# Mutating a minibinder against a Bacteroidota N-acetyltransferase

The surface covered by the binder lay toward the C-terminal end of an N-acetyltransferase from Bacteroidota, where two helices, a strand and nearby loops presented a mixture of hydrophobic and charged side chains. The binder was a helical protein of 79 residues.

Target sequence: MNVKILKIETDDLVNAEILDIKSVKVNLPSITDGWRFNFKKHSKETGHETYILVSEETPDIIEGCLIFEMKSKIEPYMAFVEVAPHNRGDSRKYDKVAGCLIAFACRLSFKYGKDDYLGYLAFDVLEEEQENQIKLMAVYSTKYYALRYGETTMIIPPVGGEKLITEFLN

Starting binder sequence: MEELKIDLTAEELALLIRIAQFGLKSKKDKKEYKKLVKKKMKKENKTKEEVIEDFKEIMDKLKDPEVSMKIYKRLRRKQ

Folding the sequences together gives this model.
């Protein structure tokens, strides 16, 4: 799927693509590559669908990863999302990478969700420190229209998912 | 079961839930909240202060995620 991401150095939107790893041959990142999550390991778990985002400029460099699943075969669930280490913080190379991946997960929630689950995307915010958990939940609420559903669980309802798809997946 | 007395769209309720849970922090949400207050002032023939007080009462209930999601899902089914 073709998307646009923001190159911070030039303040320009650049072409990128979200790809299903089943359609390409790639080495997924892990902890040893400086990523928080082991995508190489988790992509092998039953029911996990793994997507990568690559820029047109450097198609061999993974800028972000997403794992989606249908939890209990009925609930659209974002199991993992992460941007590459060089896309975090003040010296980030690209912006909007997470937004594109989360919007893509919302699109999957409309594609695979049914009945009461149609267009709902669920996920958990898990941090060791409760203060950090609350801060991260606030980011998801402010940037991605997520609502708190439980102690760790958030959802992006259909109205929020539609806004994200329009904003990031034009 | 508690009933929500204010007539809100799903989008308007989601806005109040976000404010209740995380505060009114985004510039976009501030603008949308001002619009919602003005809409309710006119529709219910209330002052700004009266509408804000009504919303504060609702938002106090919406701080609990279990309560807010039950209310949201019930509203969503009707719309």
């Amino acid at each position: 799927m073709n998307v646009k991401i923001l190159k911070i150095e030039t303040d320009d939107l650049v072409n990128a693509e979200i790809l299903d790893i089943k359609s390409v041959k790639v080495n997924l990142p892990s902890i040893t590559d400086g990523w928080r999550f082991n995508f190489k390991k988790h992509s092998k778990e039953t029911g996990h669908e793994t997507y990568i985002l690559v820029s047109e400029e450097t198609p061999d460099i993974i800028e972000g990863c997403l794992i989606f699943e249908m939890k209990s075969k009925i609930e659209p669930y974002m199991a993992f999302v992460e941007v590459a280490p060089h896309n975090r913080g003040d010296s980030r190379k690209y912006d909007k990478v997470a937004g594109c991946l989360i919007a893509f997960a919302c699109r999957l929630s409309f594609k695979y969700g049914k009945d009461d689950y149609l267009g709902y995307l669920a996920f958990d915010v898990l941090e060791e420190e409760q203060e950090n958990q609350i801060k991260l939940m606030a980011v998801y609420s402010t940037k991605y229209y997520a609502l708190r559903y439980g102690e760790t669980t958030m959802i992006i309802p259909p109205v929020g998912g539609e806004k994200l798809i329009t904003e990031f997946l034009n | 079961m508690e009933e929500l007395k204010i007539d809100l769209t799903a989008e308007e309720l989601a806005l109040l839930i976000r404010i209740a849970q995380f505060g009114l922090k985004s510039k976009k949400d501030k603008k949308e909240y001002k619009k919602l207050v003005k809409k309710k002032m006119k529709k219910e023939n209330k002052t700004k202060e009266e509408v804000i007080e009504d919303f504060k009462e609702i938002m106090d209930k919406l701080k609990d995620p279990e309560v807010s999601m039950k209310i949201y899902k019930r509203l969503r089914r009707k719309q």

Every structure and outcome described here was computed, and none was measured in the laboratory. Each trial mutated the incumbent, the best design up to that point, and was compared with it. The first incumbent was the starting design, which the modelling could not place reliably on the target.

## Trial 1: Pro65Ala/Ser68Phe

On this prediction, Pro65Ala/Ser68Phe would make binding weaker. The pair removed a rigid proline from binder helix 4 and added an aromatic ring nearby. Neither design had a reliable position on the target, so contacts could not explain the loss, and both mutations were dropped.

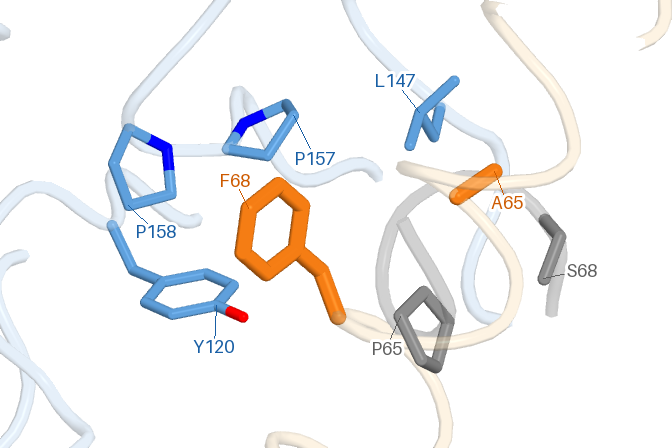
Pro65Ala/Ser68Phe near target Tyr120, Leu147, Pro157 and Pro158, with the old binder laid onto the new pose, old side chains gray, new ones orange and target residues blue. In every panel, a dashed line is a polar contact in that particular model; the text goes by what most predictions agree on, which may be fewer bonds.

## Trial 2: Glu11Arg/Arg76Gln

With Glu11Arg/Arg76Gln, the predicted hold of the binder on the target loosened. One mutation reversed a charge in helix 1 and the other removed a charge from helix 4. The binding mode stayed uncertain, and neither could be blamed separately. The incumbent stood.

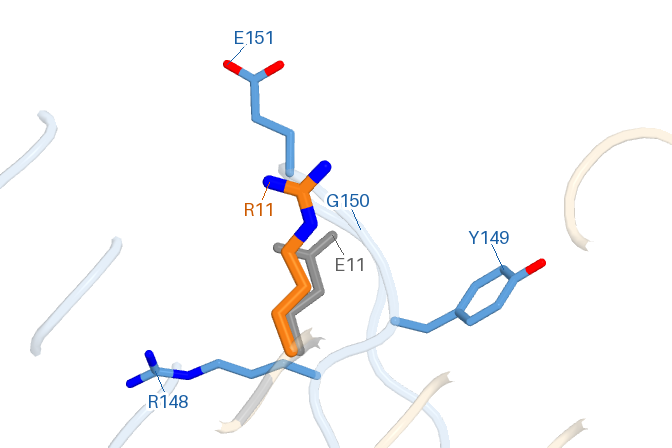
Glu11Arg near target Arg148, Tyr149, Gly150 and Glu151, with the old binder laid onto the new pose.

## Trial 3: Ser68Pro

Relative to the incumbent, Ser68Pro was likely to be detrimental to binding. Proline lacks a backbone amide hydrogen and may have disturbed helix 4, although phenylalanine here had also been part of a weaker design. No dependable contacts were available to test the idea, and serine stayed.

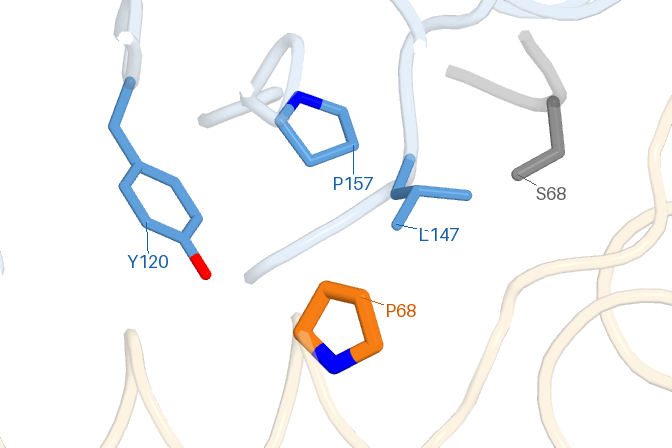
Ser68Pro near target Tyr120, Leu147 and Pro157, with the old binder laid onto the new pose.

## Trial 4: Arg18Ala

The binder bearing Arg18Ala was predicted to engage the target less tightly than the incumbent. A long, charged side chain in helix 1 had shrunk to a methyl group, but without a settled pose no lost interaction could be identified. Arginine was retained.

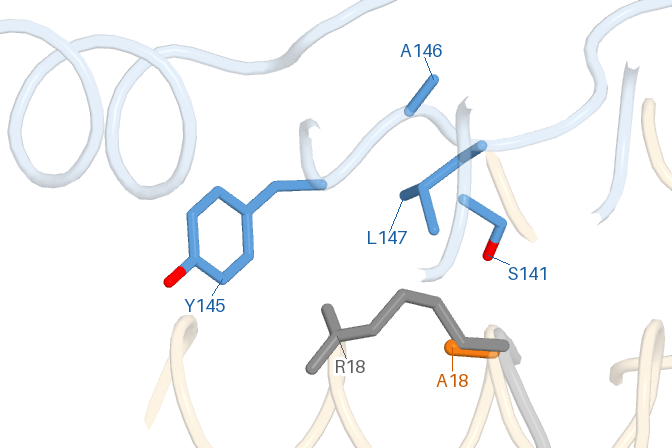
Arg18Ala beside target Ser141, Tyr145, Ala146 and Leu147.

## Trial 5: Met59Leu

On this prediction, Met59Leu would leave binding about the same. It exchanged hydrophobic residues of similar size in helix 3, and the placement of the binder remained unresolved. It was not adopted.

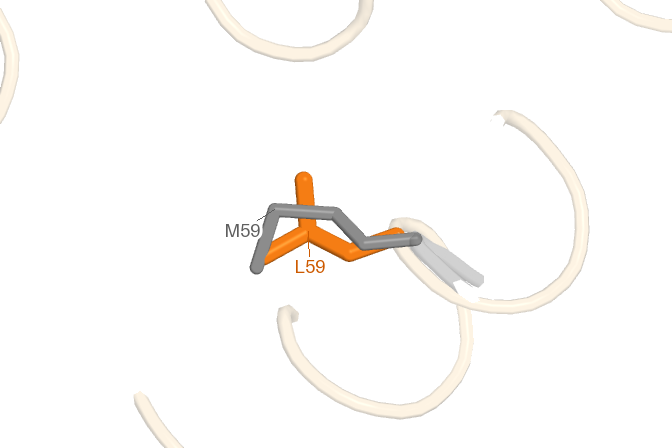
Met59Leu, with no target residue close enough to be drawn.

## Trial 6: Gln21Ile/Met69Asp

With Gln21Ile/Met69Asp, the modelled hold on the target slackened. Helix 1 lost a side chain capable of hydrogen bonding, and helix 4 traded a hydrophobic one for an acid. With still no trustworthy complex, the cause remained open, and the pair was discarded.

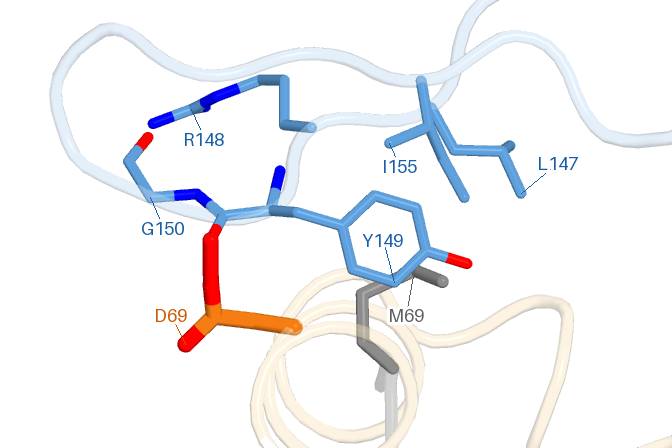
Met69Asp near target Leu147, Arg148, Tyr149, Gly150 and Ile155.

## Trial 7: Tyr72Leu

Tyr72Leu was likely to benefit binding relative to the incumbent. The binder now took up a well-defined position, with Leu72 of helix 4 resting against target Pro157. Leucine is smaller than tyrosine and has no hydroxyl to satisfy, so it plausibly fitted better against the nonpolar proline ring. This variant became the incumbent.

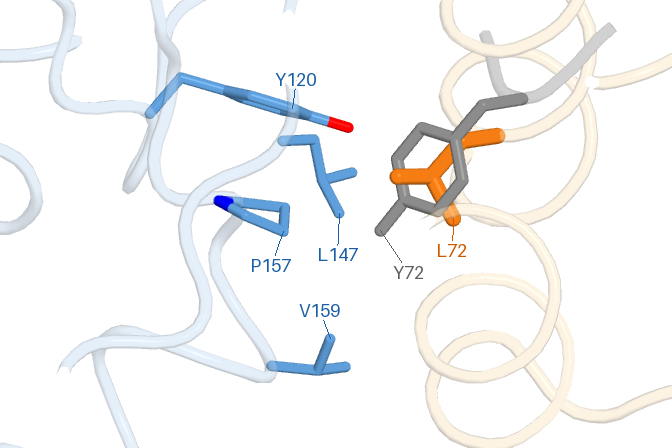
Tyr72Leu among target Tyr120, Leu147, Pro157 and Val159.

## Trial 8: Arg18Ile/Arg77Ile

The binder bearing Arg18Ile/Arg77Ile was expected to engage the target far less tightly than the incumbent. Arg18 in helix 1 had lain against target Tyr145 and Leu147, while Arg77 in helix 4 had formed a salt bridge with target Asp116. Isoleucine offers neither the reach nor the charge of arginine, which may explain why the pose became uncertain again. The two effects could not be separated, and both arginines stayed.

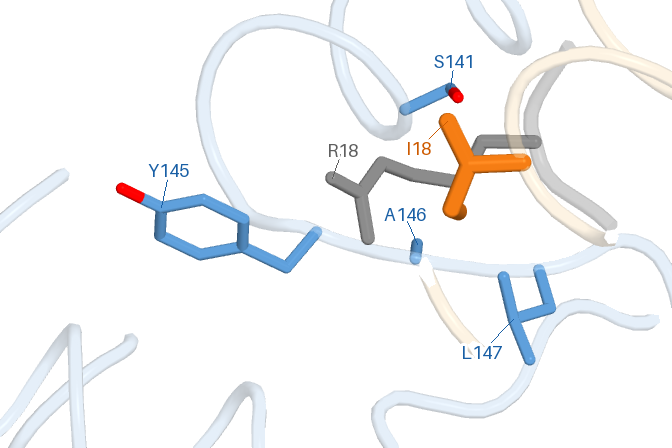
Arg18Ile near target Ser141, Tyr145, Ala146 and Leu147, with the variant laid onto the earlier design's pose.

## Trial 9: Ala10Gly

On this prediction, Ala10Gly would weaken binding. Both residues only grazed target Val159, so the contacts offered little explanation. Glycine makes a backbone more flexible and may have destabilized helix 1. Alanine was kept.

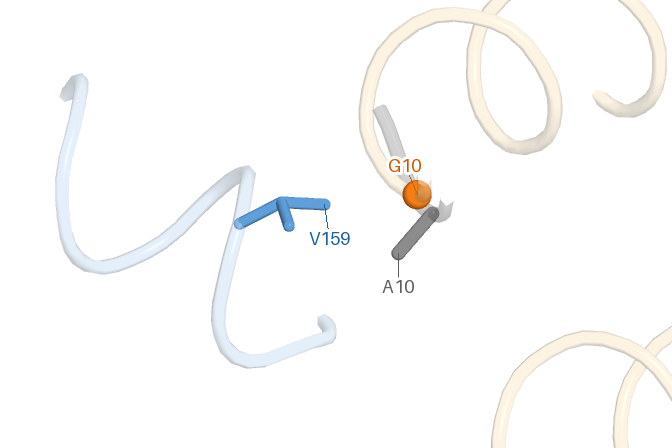
Ala10Gly beside target Val159.

## Trial 10: Glu11Trp

With Glu11Trp, the computed hold on the target tightened. The glutamate in helix 1 had leaned on target Lys163 and formed a salt bridge with it. Tryptophan gave up the charge pairing but still lay against Lys163, and also reached target Tyr145 and Val159. Covering this wider, largely nonpolar patch with an indole ring was apparently worth more than the salt bridge. Trp11 was carried forward.

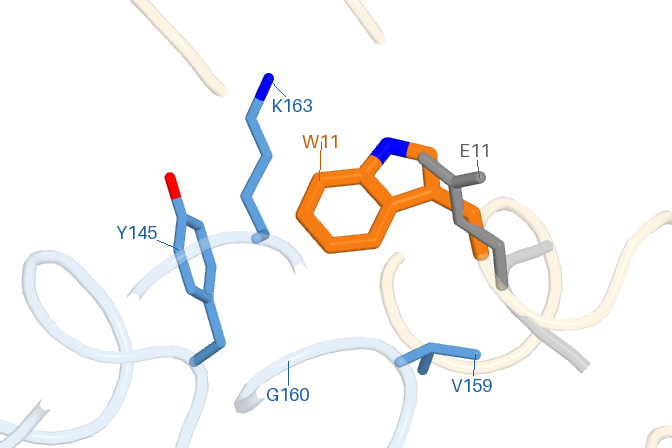
Glu11Trp among target Tyr145, Val159, Gly160 and Lys163.

## Trial 11: Arg76Ile

Relative to the incumbent, Arg76Ile was likely to be highly beneficial for binding. Arg76 in helix 4 had touched target Pro158 and paired with target Glu162, and isoleucine kept only the proline contact. A compact hydrophobic group probably suited that ring better than a flexible, charged one. Merely removing the charge might not have sufficed, since polar glutamine had appeared here in a weaker design, albeit alongside another mutation. Ile76 joined the incumbent.

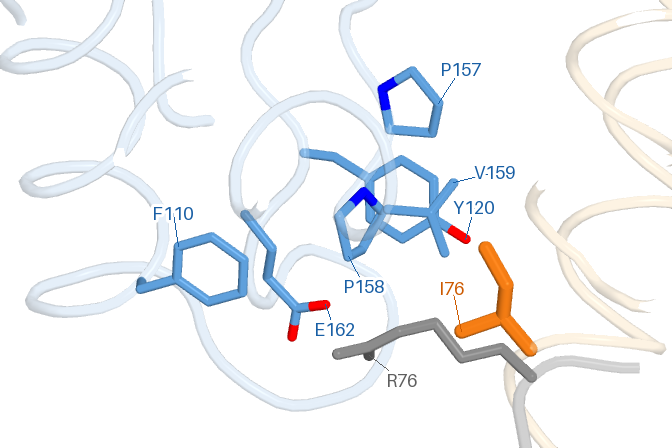
Arg76Ile near target Phe110, Tyr120, Pro157, Pro158, Val159 and Glu162.

## Trial 12: Leu36Ile/Lys40Ile

The binder bearing Leu36Ile/Lys40Ile was predicted to engage the target more tightly than the incumbent. Neither helix 2 position made lasting contact with the target before or after, and binder Pro65 actually lost its packing against target Arg148. The contacts therefore did not explain the gain, which may have arisen within the binder's own fold. Both mutations were kept, with neither credited alone.

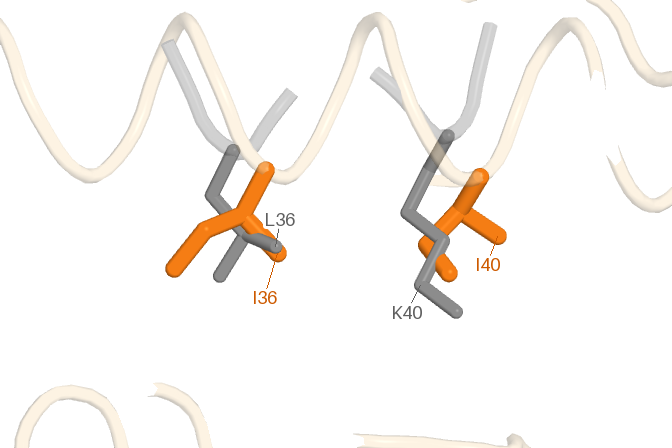
Leu36Ile/Lys40Ile, with no target residue close enough to be drawn.

## Trial 13: Glu66Arg

On this prediction, Glu66Arg would make little difference to binding. The glutamate in helix 4 had only brushed target Tyr149, and arginine made no persistent contact. Tolerance of a charge reversal suggested a position at the rim of the interface. The incumbent was unchanged.

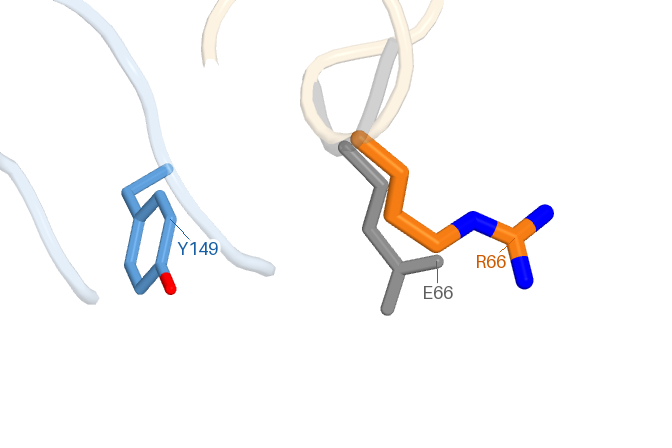
Glu66Arg beside target Tyr149.

## Trial 14: Gln21Arg

With Gln21Arg, the predicted hold on the target loosened sharply. Gln21 in helix 1 had nestled against target Arg148 and hydrogen-bonded to its backbone, whereas the variant could not be placed with confidence. A longer, positive side chain may have spoiled that bond and repelled Arg148. Isoleucine, tried earlier in a pair, could not have supplied the bond either. Glutamine remained.

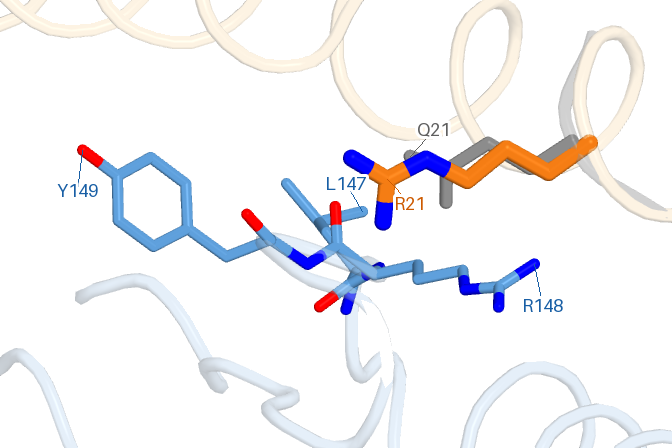
Gln21Arg near target Leu147, Arg148 and Tyr149, with the variant laid onto the earlier design's pose.

## Trial 15: Phe22Trp/Lys73Ala

Phe22Trp/Lys73Ala was likely to be detrimental to binding compared with the incumbent. Phe22 in helix 1 had sat against target Met137, Ala138, Ser141 and Met154. Tryptophan added a hydrogen bond to Ser141 but lost Met154. In helix 4, Lys73 had lain against target Tyr120, which alanine scarcely reached. Either loss of packing could have been responsible, and the pair was rejected.

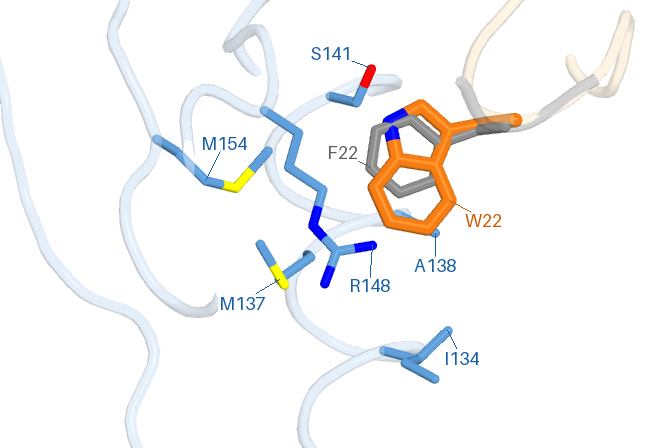
Phe22Trp among target Ile134, Met137, Ala138, Ser141, Arg148 and Met154.

## Trial 16: Glu66Leu

The binder bearing Glu66Leu was expected to engage the target less tightly than the incumbent. Leucine, like glutamate, only skimmed target Tyr149, so the contacts did not account for the decline. As arginine had been tolerated, this helix 4 position may have preferred a polar residue of either charge. Glutamate stayed.

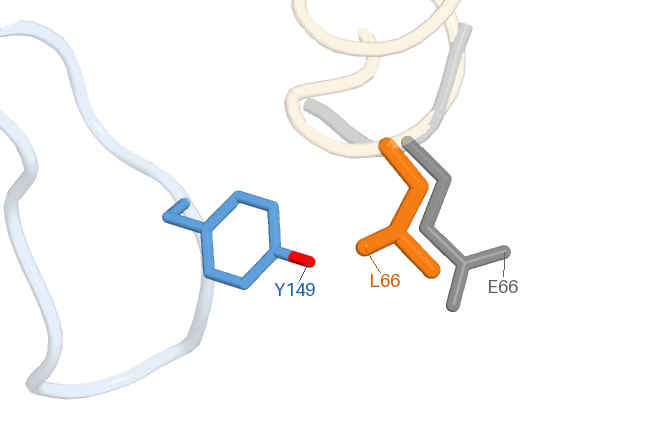
Glu66Leu beside target Tyr149.

## Trial 17: Arg18Lys

On this prediction, Arg18Lys would make binding much weaker. Both side chains reached from helix 1 to touch target Ser141 and hydrogen-bond to its backbone, but only arginine also lay against target Tyr145 and Leu147. Charge and the hydrogen bond were thus apparently insufficient without the broad, flat guanidinium group, which alanine and isoleucine had also lacked. Arginine was retained.

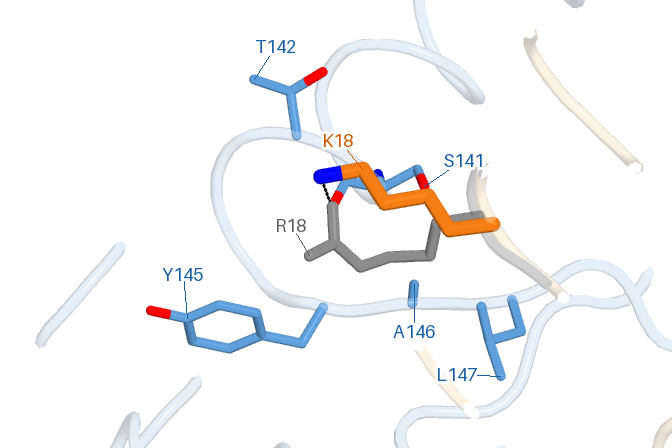
Arg18Lys among target Ser141, Thr142, Tyr145, Ala146 and Leu147.

## Trial 18: Phe22Leu

With Phe22Leu, the modelled hold on the target became far looser. Leucine in helix 1 made only glancing contact with target Met137, Ala138 and Ser141, and none with Met154. It seemed too small for this patch, while the larger tryptophan had also missed Met154, suggesting that the shape of the phenyl ring mattered. Phenylalanine stayed.

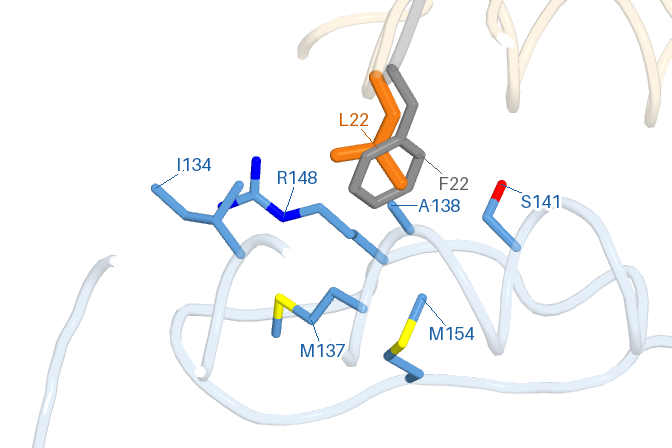
Phe22Leu among target Ile134, Met137, Ala138, Ser141, Arg148 and Met154.

## The final design

The best design, reached in trial 12, carried Glu11Trp/Leu36Ile/Lys40Ile/Tyr72Leu/Arg76Ile. It had a confidently modelled interface and was predicted to bind far better than the starting design.

Final binder sequence: MEELKIDLTAWELALLIRIAQFGLKSKKDKKEYKKIVKKIMKKENKTKEEVIEDFKEIMDKLKDPEVSMKILKRLIRKQ

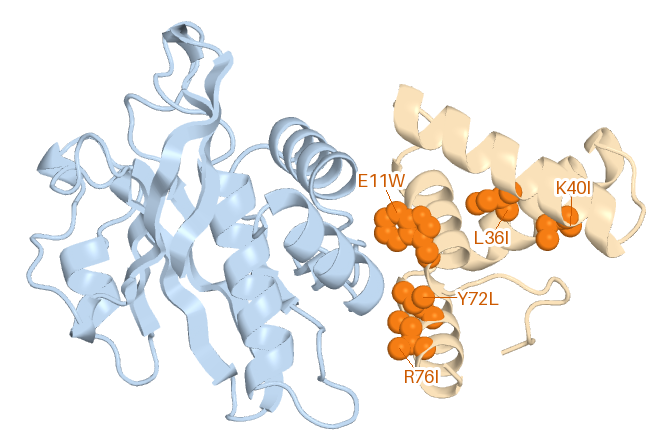
The whole final complex, with the target pale blue, the binder pale orange and side chains that differ from the start as orange spheres.

## What the predictions favored

Binder helices 1 and 4 carried most of the interface. In helix 1, the predictions favored a large aromatic at position 11 over target Tyr145, Val159 and Lys163, and arginine at 18 across target Ser141, Tyr145 and Leu147. They also favored glutamine at 21 for the backbone of target Arg148, and phenylalanine at 22 for the patch around target Met137 and Met154. In helix 4, they favored aliphatic side chains, Leu72 and Ile76, against target Pro157 and Pro158.

Other contacts were never tested in isolation. Binder Ile17 met target Leu147, Lys28 hydrogen-bonded to target Tyr145, and Pro65 touched target Tyr149. Binder Met69 covered target Leu147, Tyr149 and Ile155, Lys73 lay on target Tyr120, and Arg77 paired with target Asp116.

The predictions argued most strongly against lysine at binder position 18, arginine at 21 and leucine at 22, and also against glycine at 10, leucine at 66 and proline at 68. Overall they favored closely fitted packing, even at the price of the salt bridges to target Lys163 and Glu162, and disfavored seemingly conservative swaps that gave up contact surface.